Substitutions in a minibinder against an SMI1/KNR4 family protein

The target is an SMI1/KNR4 family protein from Bacillales, or possibly one domain of it: MNEDIKKIIDCLKEGLQEAPSTIIFGKLNDGFTGIHEEADSLKLGKYYDLLKITNGARCGDIDFWSYSEFESRQYVLSDIQDDKESWLAIGQILYEPLIMNRFDGNVYKLDEDGTTMNGFGELDFFMQNVVFGSGYCKVIPDSEQDDWFLFLKEKRIISE

The starting binder is: MSEKRFELFLEFSEERLDKLPNMSEAQRKVTLKKIRKKFDSNKPSDEQVKKFNALMEKKLRQNR

Predicted complex (target, then binder):
């Protein structure tokens, strides 16, 4: 996981502690530690790297599942038009499944017909440019005045 | 909208509606607009419209 993303998450965690009541859809859990087997790292790919930094997160209208929630969320992949074993459901954009290819770390919104036509690039890029960047407003409609987006500006994660 | 996607949308909507008491008036307006706009853009069936409107009416009454 990109070092800049780690720094952004640490900054935002601190900011959320300072003003928790104003950011209704903001939560960055501590990363999980301890004995997580290398087999989990291989199975989960880049998503494992995110879990080590923040184990479940709510970034405005973009959610990332925690490790404990992960398995219960995989049912959304049942209609995917590809090999299910290649894909992980790692969160959601509003209500729509956010999925990742475990081999290359590319993330997509899963379309209703089971296709992966709406790609956001590699997970690090998605985190930096969409979740914590100006791309948030291109993914979440009518969001320029959302508390999450304004919070990113306030913490100078994105420019005004 | 498929039944699976409709169930995901209802789960999403219910969560937001349950948080309405914690929102300012401005946050409530944005939240409700976002939910309605997203629902309408997914071209719901007549039955899905009836179910969604019932949920909205119930939650708005409960959370006022």
């Amino acid at each position: 996981m990109n070092e800049d993303i780690k720094k952004i998450i640490d900054c935002l965690k601190e900011g959320l502690q300072e003003a928790p009541s104003t950011i209704i859809f903001g939560k960055l859990n501590d990363g999980f530690t301890g004995i997580h087997e290398e087999a989990d790292s291989l199975k989960l790919g880049k998503y494992y790297d995110l879990l080590k930094i923040t184990n479940g997160a709510r970034c405005g209208d973009i959610d990332f599942w925690s490790y404990s929630e992960f398995e219960s969320r995989q049912y959304v992949l049942s209609d995917i038009q590809d090999d299910k074993e290649s894909w992980l459901a790692i969160g959601q954009i509003l209500y729509e499944p956010l999925i990742m290819n475990r081999f290359d770390g590319n993330v997509y919104k899963l379309d209703e017909d089971g296709t992966t036509m709406n790609g956001f690039g590699e997970l690090d890029f998605f985190m930096q440019n969409v979740v914590f960047g100006s791309g948030y407003c291109k993914v979440i409609p009518d969001s320029e005045q959302d508390d999450w987006f304004l919070f990113l500006k306030e913490k100078r994660i994105i420019s005004e | 909208m498929s039944e699976k996607r409709f169930e995901l949308f209802l789960e999403f909507s219910e969560e937001r509606l349950d948080k309405l008491p914690n929102m300012s008036e401005a946050q409530r307006k944005v939240t409700l607009k976002k939910i309605r706009k997203k629902f309408d853009s997914n071209k719901p069936s007549d039955e899905q419209v009836k179910k969604f409107n019932a949920l909205m009416e119930k939650k708005l009454r409960q959370n006022r």

All structures and binding outcomes here are computational predictions, and none has been measured.

How does changing the binder's L to F at position 8 and E to Q at position 11 look for binding?

Result: Poor; predicted binding falls below that of the starting design, which remains the incumbent. In the binder's first helix, F8 keeps leucine's contacts with target V76 and P97 and adds Y75 and Y95. Neutral Q11, however, gives up the salt bridge to target R73, a loss that may outweigh the extra packing.

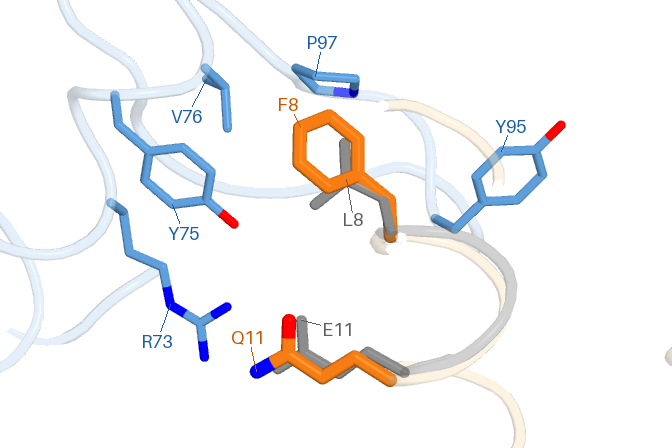
L to F at position 8 and E to Q at position 11 near target R73, Y75, V76, Y95 and P97, with old side chains gray, new ones orange and target residues blue. Only one of the repeated predictions is pictured each time, with dashes for its possible hydrogen bonds; a bond that most other predictions lack is treated as absent in the text.

Would L to F at position 8 with N to F at position 42 be a gain or a loss?

Result: A predicted gain, and both substitutions enter the incumbent. Binder F8 spreads across target V76, Q92, Y95, E96 and P97. Loop residue 42 trades a hydrogen bond to target Y95 for packing against E96 and E112. Broader packing plausibly helps, though neither ring can be credited alone.

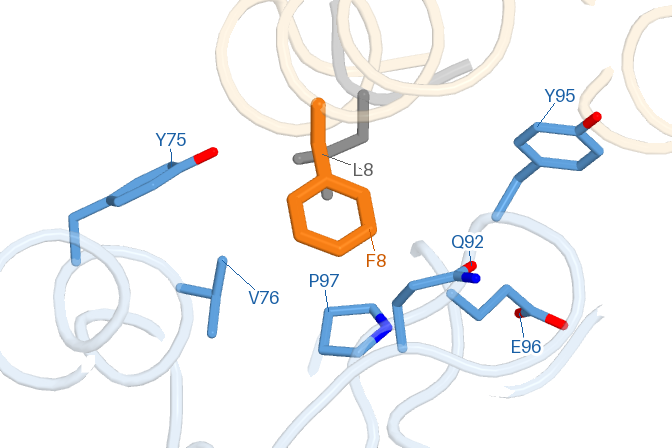
L to F at position 8 among target Y75, V76, Q92, Y95, E96 and P97.

Does a candidate with E to Q at position 15 and M to E at position 23 bind less or more avidly than the incumbent?

Result: Much less avidly, by prediction. Binder Q15, in the first helix, forfeits the salt bridge to target R58, and loop residue 23 leaves target I24 and F25. A charged side chain is probably a poor partner for that hydrophobic pair. Binder R16 also loses its bonds to target G60 and D61.

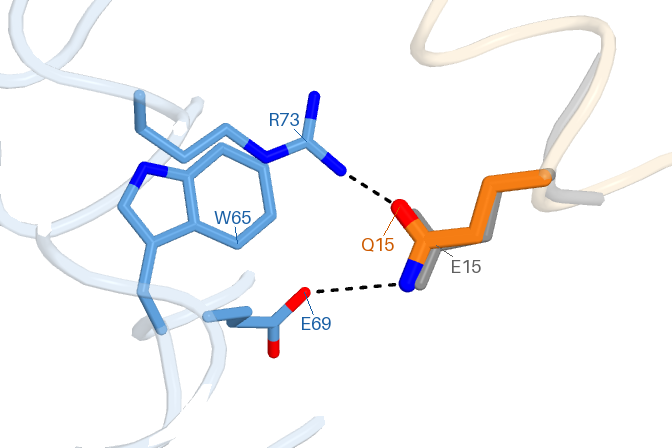
E to Q at position 15 near target W65, E69 and R73, with the old binder laid onto the new pose.

Consider K to R at position 19 and F to L at position 42. Do they raise, lower or preserve binding?

Result: They roughly preserve predicted binding, and the incumbent stays. Binder R19, in the first helix, exchanges packing on target I24 and F25 for hydrogen bonds to the target backbone at I23 and I24. Binder L42 still rests on target E96 and E112, suggesting that this contact does not require a ring.

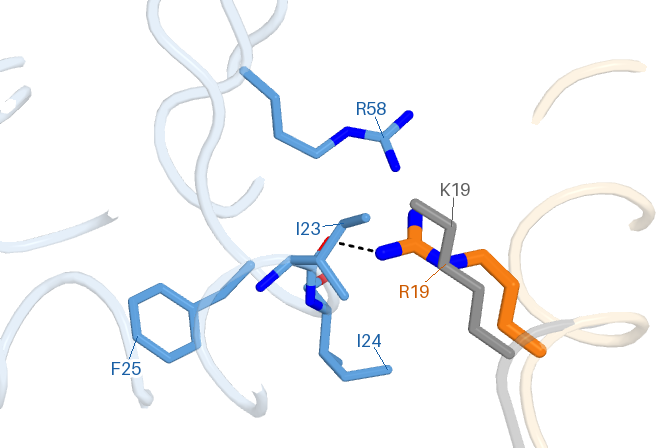
K to R at position 19 beside target I23, I24, F25 and R58.

What does M to Y at position 23 do to binding?

Result: It sharply weakens predicted binding. The binder's tyrosine reaches target I24 but no longer F25, and binder R16 and K19 also lose their packing on this patch. Flexible methionine may fit where a rigid ring cannot, although the lost contacts need not be the whole explanation.

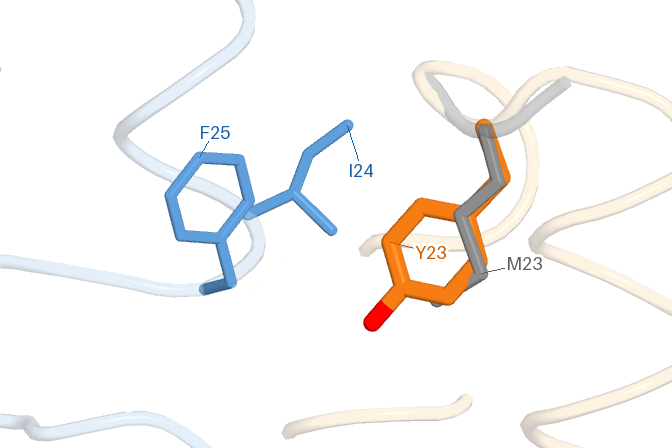
M to Y at position 23 beside target I24 and F25.

How do E to R at position 11 and K to Q at position 34 look for binding?

Result: Very poor; modelled binding deteriorates greatly and the pose shifts. Binder R11 lies against target Y75 instead of pairing with R73. In the binder's second helix, K34 had salt bridges to target D61 and D146 and a hydrogen bond to the P141 backbone, whereas Q34 only grazes target I24. Giving up complementary charges on both helices is the likely cost.

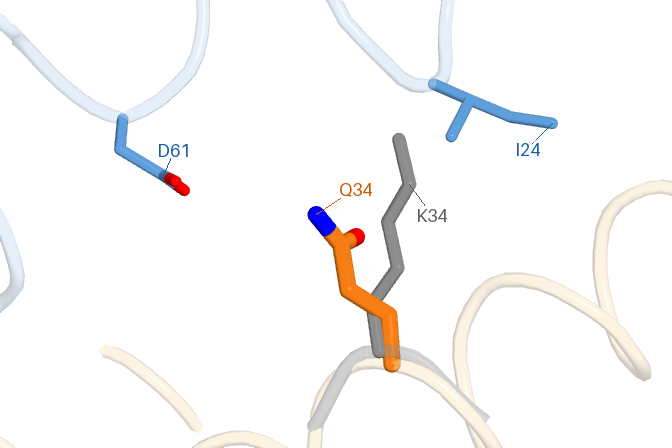
K to Q at position 34 near target I24 and D61, with the old binder laid onto the new pose.

Would E to M at position 11 with I to E at position 35 be a gain or a loss?

Result: A large predicted loss. Binder M11 touches target R73 but cannot form a salt bridge. In the second helix, binder E35 still meets target Y95, but offers that ring a charged group in place of a hydrophobic one. Either mismatch could be responsible.

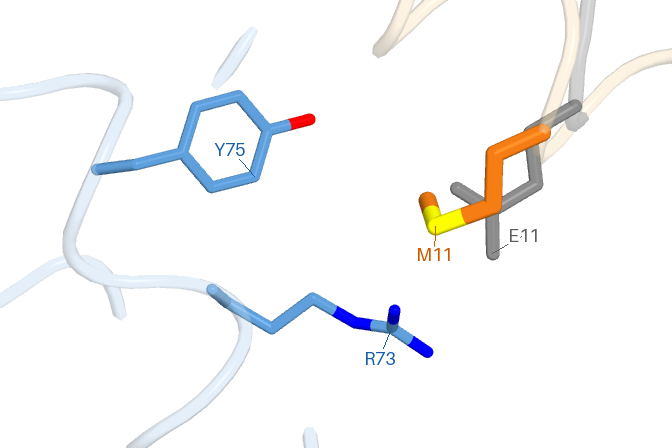
E to M at position 11 beside target R73 and Y75.

With R to E at position 16 and F to M at position 42, does the binder hold the target less or more avidly?

Result: About equally avidly in the prediction, but in a different pose, and the incumbent stays. Binder R16, in the first helix, had salt bridges to target D61 and D63 and a hydrogen bond to the G60 backbone. Neither E16 nor M42 keeps a steady contact. These losses do not explain the tie, which says little about the original pose.

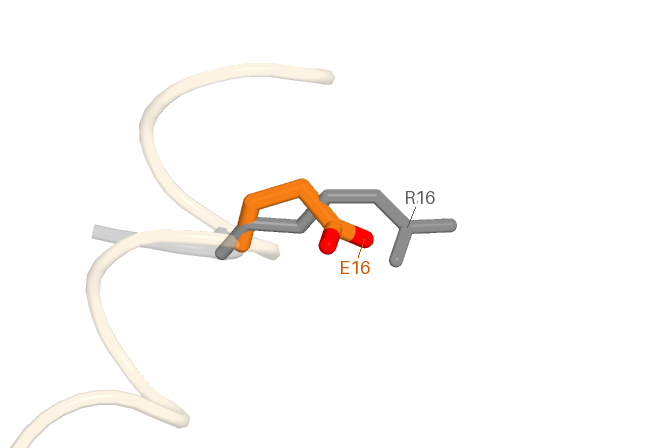
R to E at position 16, with the old binder laid onto the new pose and no target residue close enough to draw.

Consider R to Y at position 5 and S to A at position 13. Do they raise, lower or preserve binding?

Result: They lower predicted binding by a wide margin. Early in the first helix, binder Y5 loses arginine's salt bridge to target E96, but keeps hydrogen bonds to the L110 and D111 backbone and packs more widely. Further along, A13 gives up a faint touch on target Y95. Binder F8 also slips off target Q92 and E96. The contacts do not single out a cause.

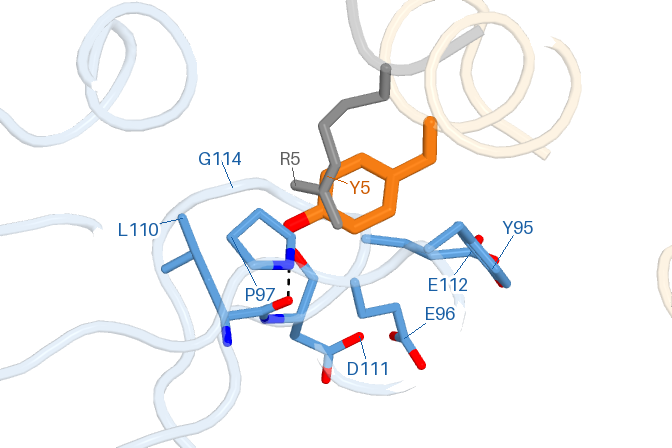
R to Y at position 5 near target Y95, E96, P97, L110, D111 and E112.

What do F to Y at position 8 and E to D at position 11 do to binding?

Result: They greatly weaken computed binding. Binder Y8 retains most of phenylalanine's contacts but loses target Q92. Binder D11 keeps the negative charge yet loses the salt bridge to target R73, so reach probably matters as well as charge.

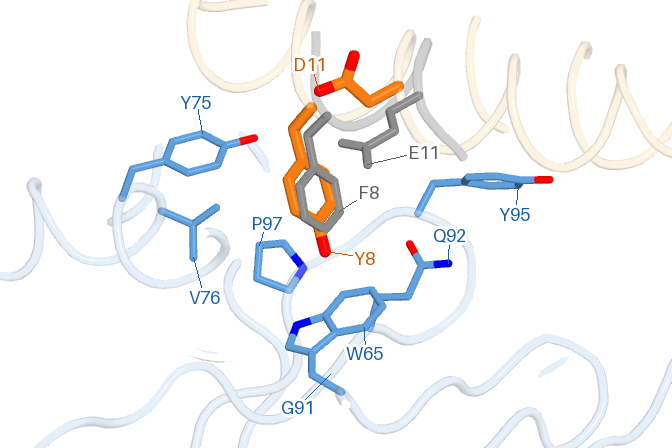
F to Y at position 8 and E to D at position 11 near target W65, Y75, V76, Q92, Y95 and P97.

How does F to M at position 12 look for binding?

Result: Promising; predicted binding improves, and M12 joins the incumbent. This first-helix residue keeps its packing on target W65, Q92 and Y95 while releasing R73. The slimmer, flexible side chain may let its neighbors settle, since binder F8 gains contact with target Y75 and binder R16 with target R58. Binder R16 and K19 lose their packing on target F25, so those contacts appear dispensable.

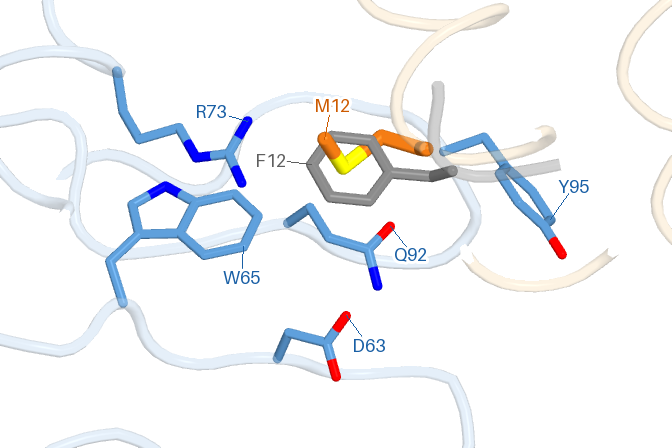
F to M at position 12 among target D63, W65, R73, Q92 and Y95.

Would F to M at position 8 with R to K at position 16 be a gain or a loss?

Result: A heavy loss in the model. Binder M8 no longer covers target W65, Y75, V76 or Y95. Binder K16 keeps the salt bridge to target D61 but loses D63 and the G60 backbone. A broad ring and arginine's forked tip each seem to reach partners that these narrower replacements miss.

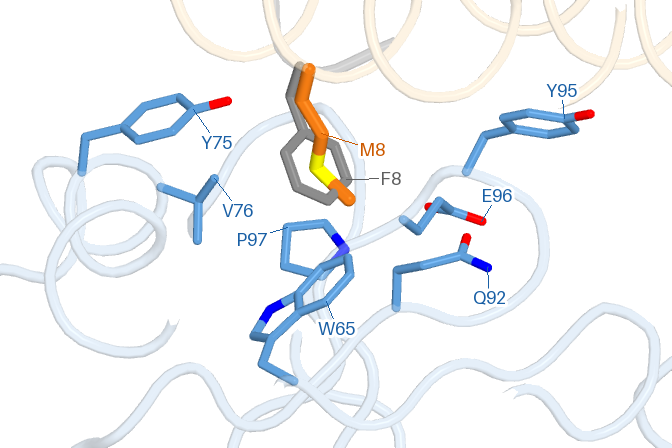
F to M at position 8 near target W65, Y75, V76, Q92, Y95, E96 and P97.

Does a candidate with R to Y at position 5 and V to L at position 30 bind less or more avidly than the incumbent?

Result: More avidly, as predicted, and both substitutions are carried forward. Binder Y5 hydrogen-bonds to target E96 and the L110 backbone while packing on P97, D111 and E112. In the second helix, the longer L30 reaches target D142 and Q145, where valine had no steady contact. Binder S2 also gains hydrogen bonds to target D79 and E112. Y5 fared badly alongside A13, before M12 was present, so its value may depend on context, or L30 may supply the gain.

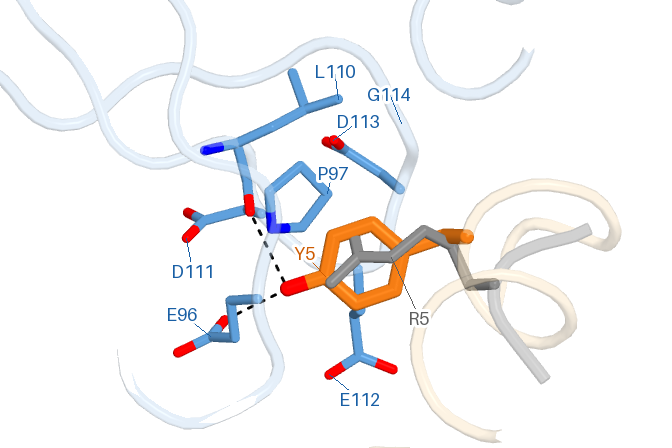
R to Y at position 5 near target E96, P97, L110, D111, E112 and D113.

Consider F to D at position 9 and R to Q at position 16. Do they raise, lower or preserve binding?

Result: They lower predicted binding severely, and the model cannot place the binder with confidence. In the incumbent's first helix, F9 rests on target Y95 while R16 pairs with target D61 and D63. Removing a hydrophobic contact and a positive charge together could be the cause, but the new contacts cannot be read.

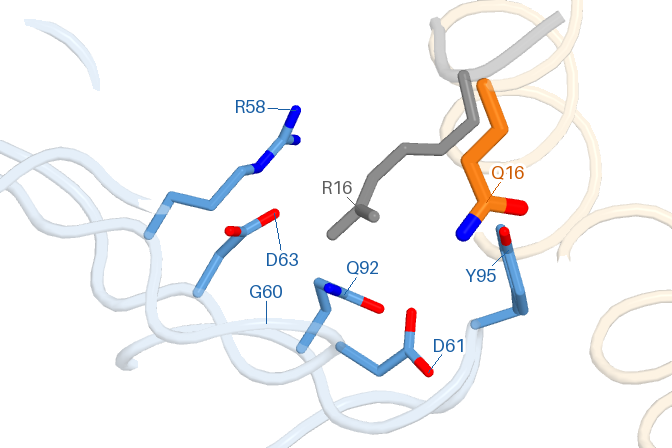
R to Q at position 16 near target R58, G60, D61 and D63, with the variant laid onto the earlier design's pose.

What does K to H at position 43 do to binding?

Result: Nothing notable; predicted binding holds about steady, and K43 stays. This binder loop residue hydrogen-bonds to target E112 through its backbone, which either amino acid can do. Histidine adds packing and another hydrogen bond there without evident benefit.

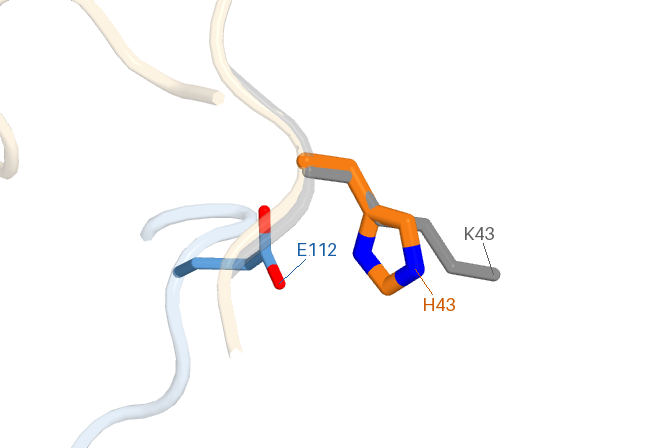
K to H at position 43 beside target E112.

How do F to I at position 9 and K to L at position 33 look for binding?

Result: Poor; predicted binding declines. Binder I9 only brushes target Y95, where phenylalanine packed against it. In the second helix, binder L33 loses lysine's salt bridge to target D142, and neighboring L30 also leaves that residue. Both substitutions plausibly contribute.

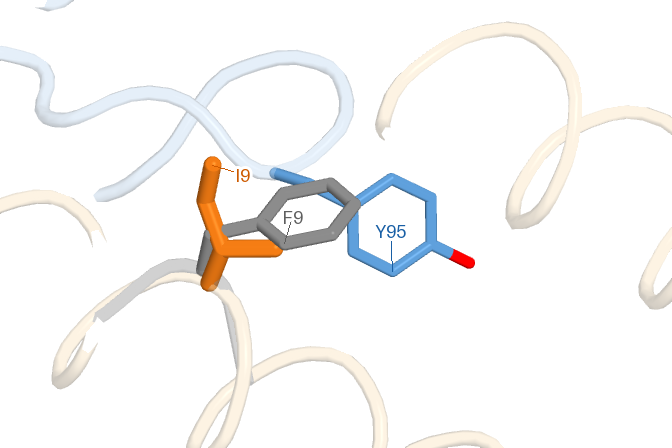
F to I at position 9 beside target Y95.

The best design overall, predicted to bind far better than the start and with a confidently modelled interface, carries Y5, F8, M12, L30 and F42: MSEKYFEFFLEMSEERLDKLPNMSEAQRKLTLKKIRKKFDSFKPSDEQVKKFNALMEKKLRQNR

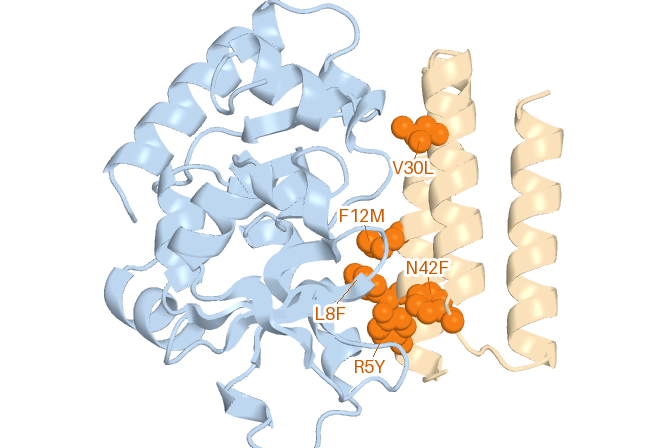
The final complex, with the target pale blue, the binder pale orange and side chains that differ from the start as orange spheres.

What does this target want from a binder? The predictions favor a hydrophobic face on the first helix. Binder F8 covers the target surface around V76 and P97, F9 meets target Y95, and flexible M12 fits against target W65, Q92 and Y95. Binder Y5 and L30 extend the packing, though their benefit appears only as a pair. Position 23 favors methionine against target I24, while position 42 appears to accept phenylalanine or leucine.

Around that packing, the predictions favor complementary charges with enough reach: binder E11 for target R73, E15 for target R58, R16 for target D61 and D63, K33 for target D142, and K34 for target D61 and D146. Most of this evidence comes from paired substitutions, and one candidate without R16 ties in a different pose.

The predictions argue against neutralizing, reversing or shortening those charged side chains, and against acidic residues at the binder's hydrophobic positions 9, 23 and 35. The clearest single substitution to avoid is tyrosine at position 23.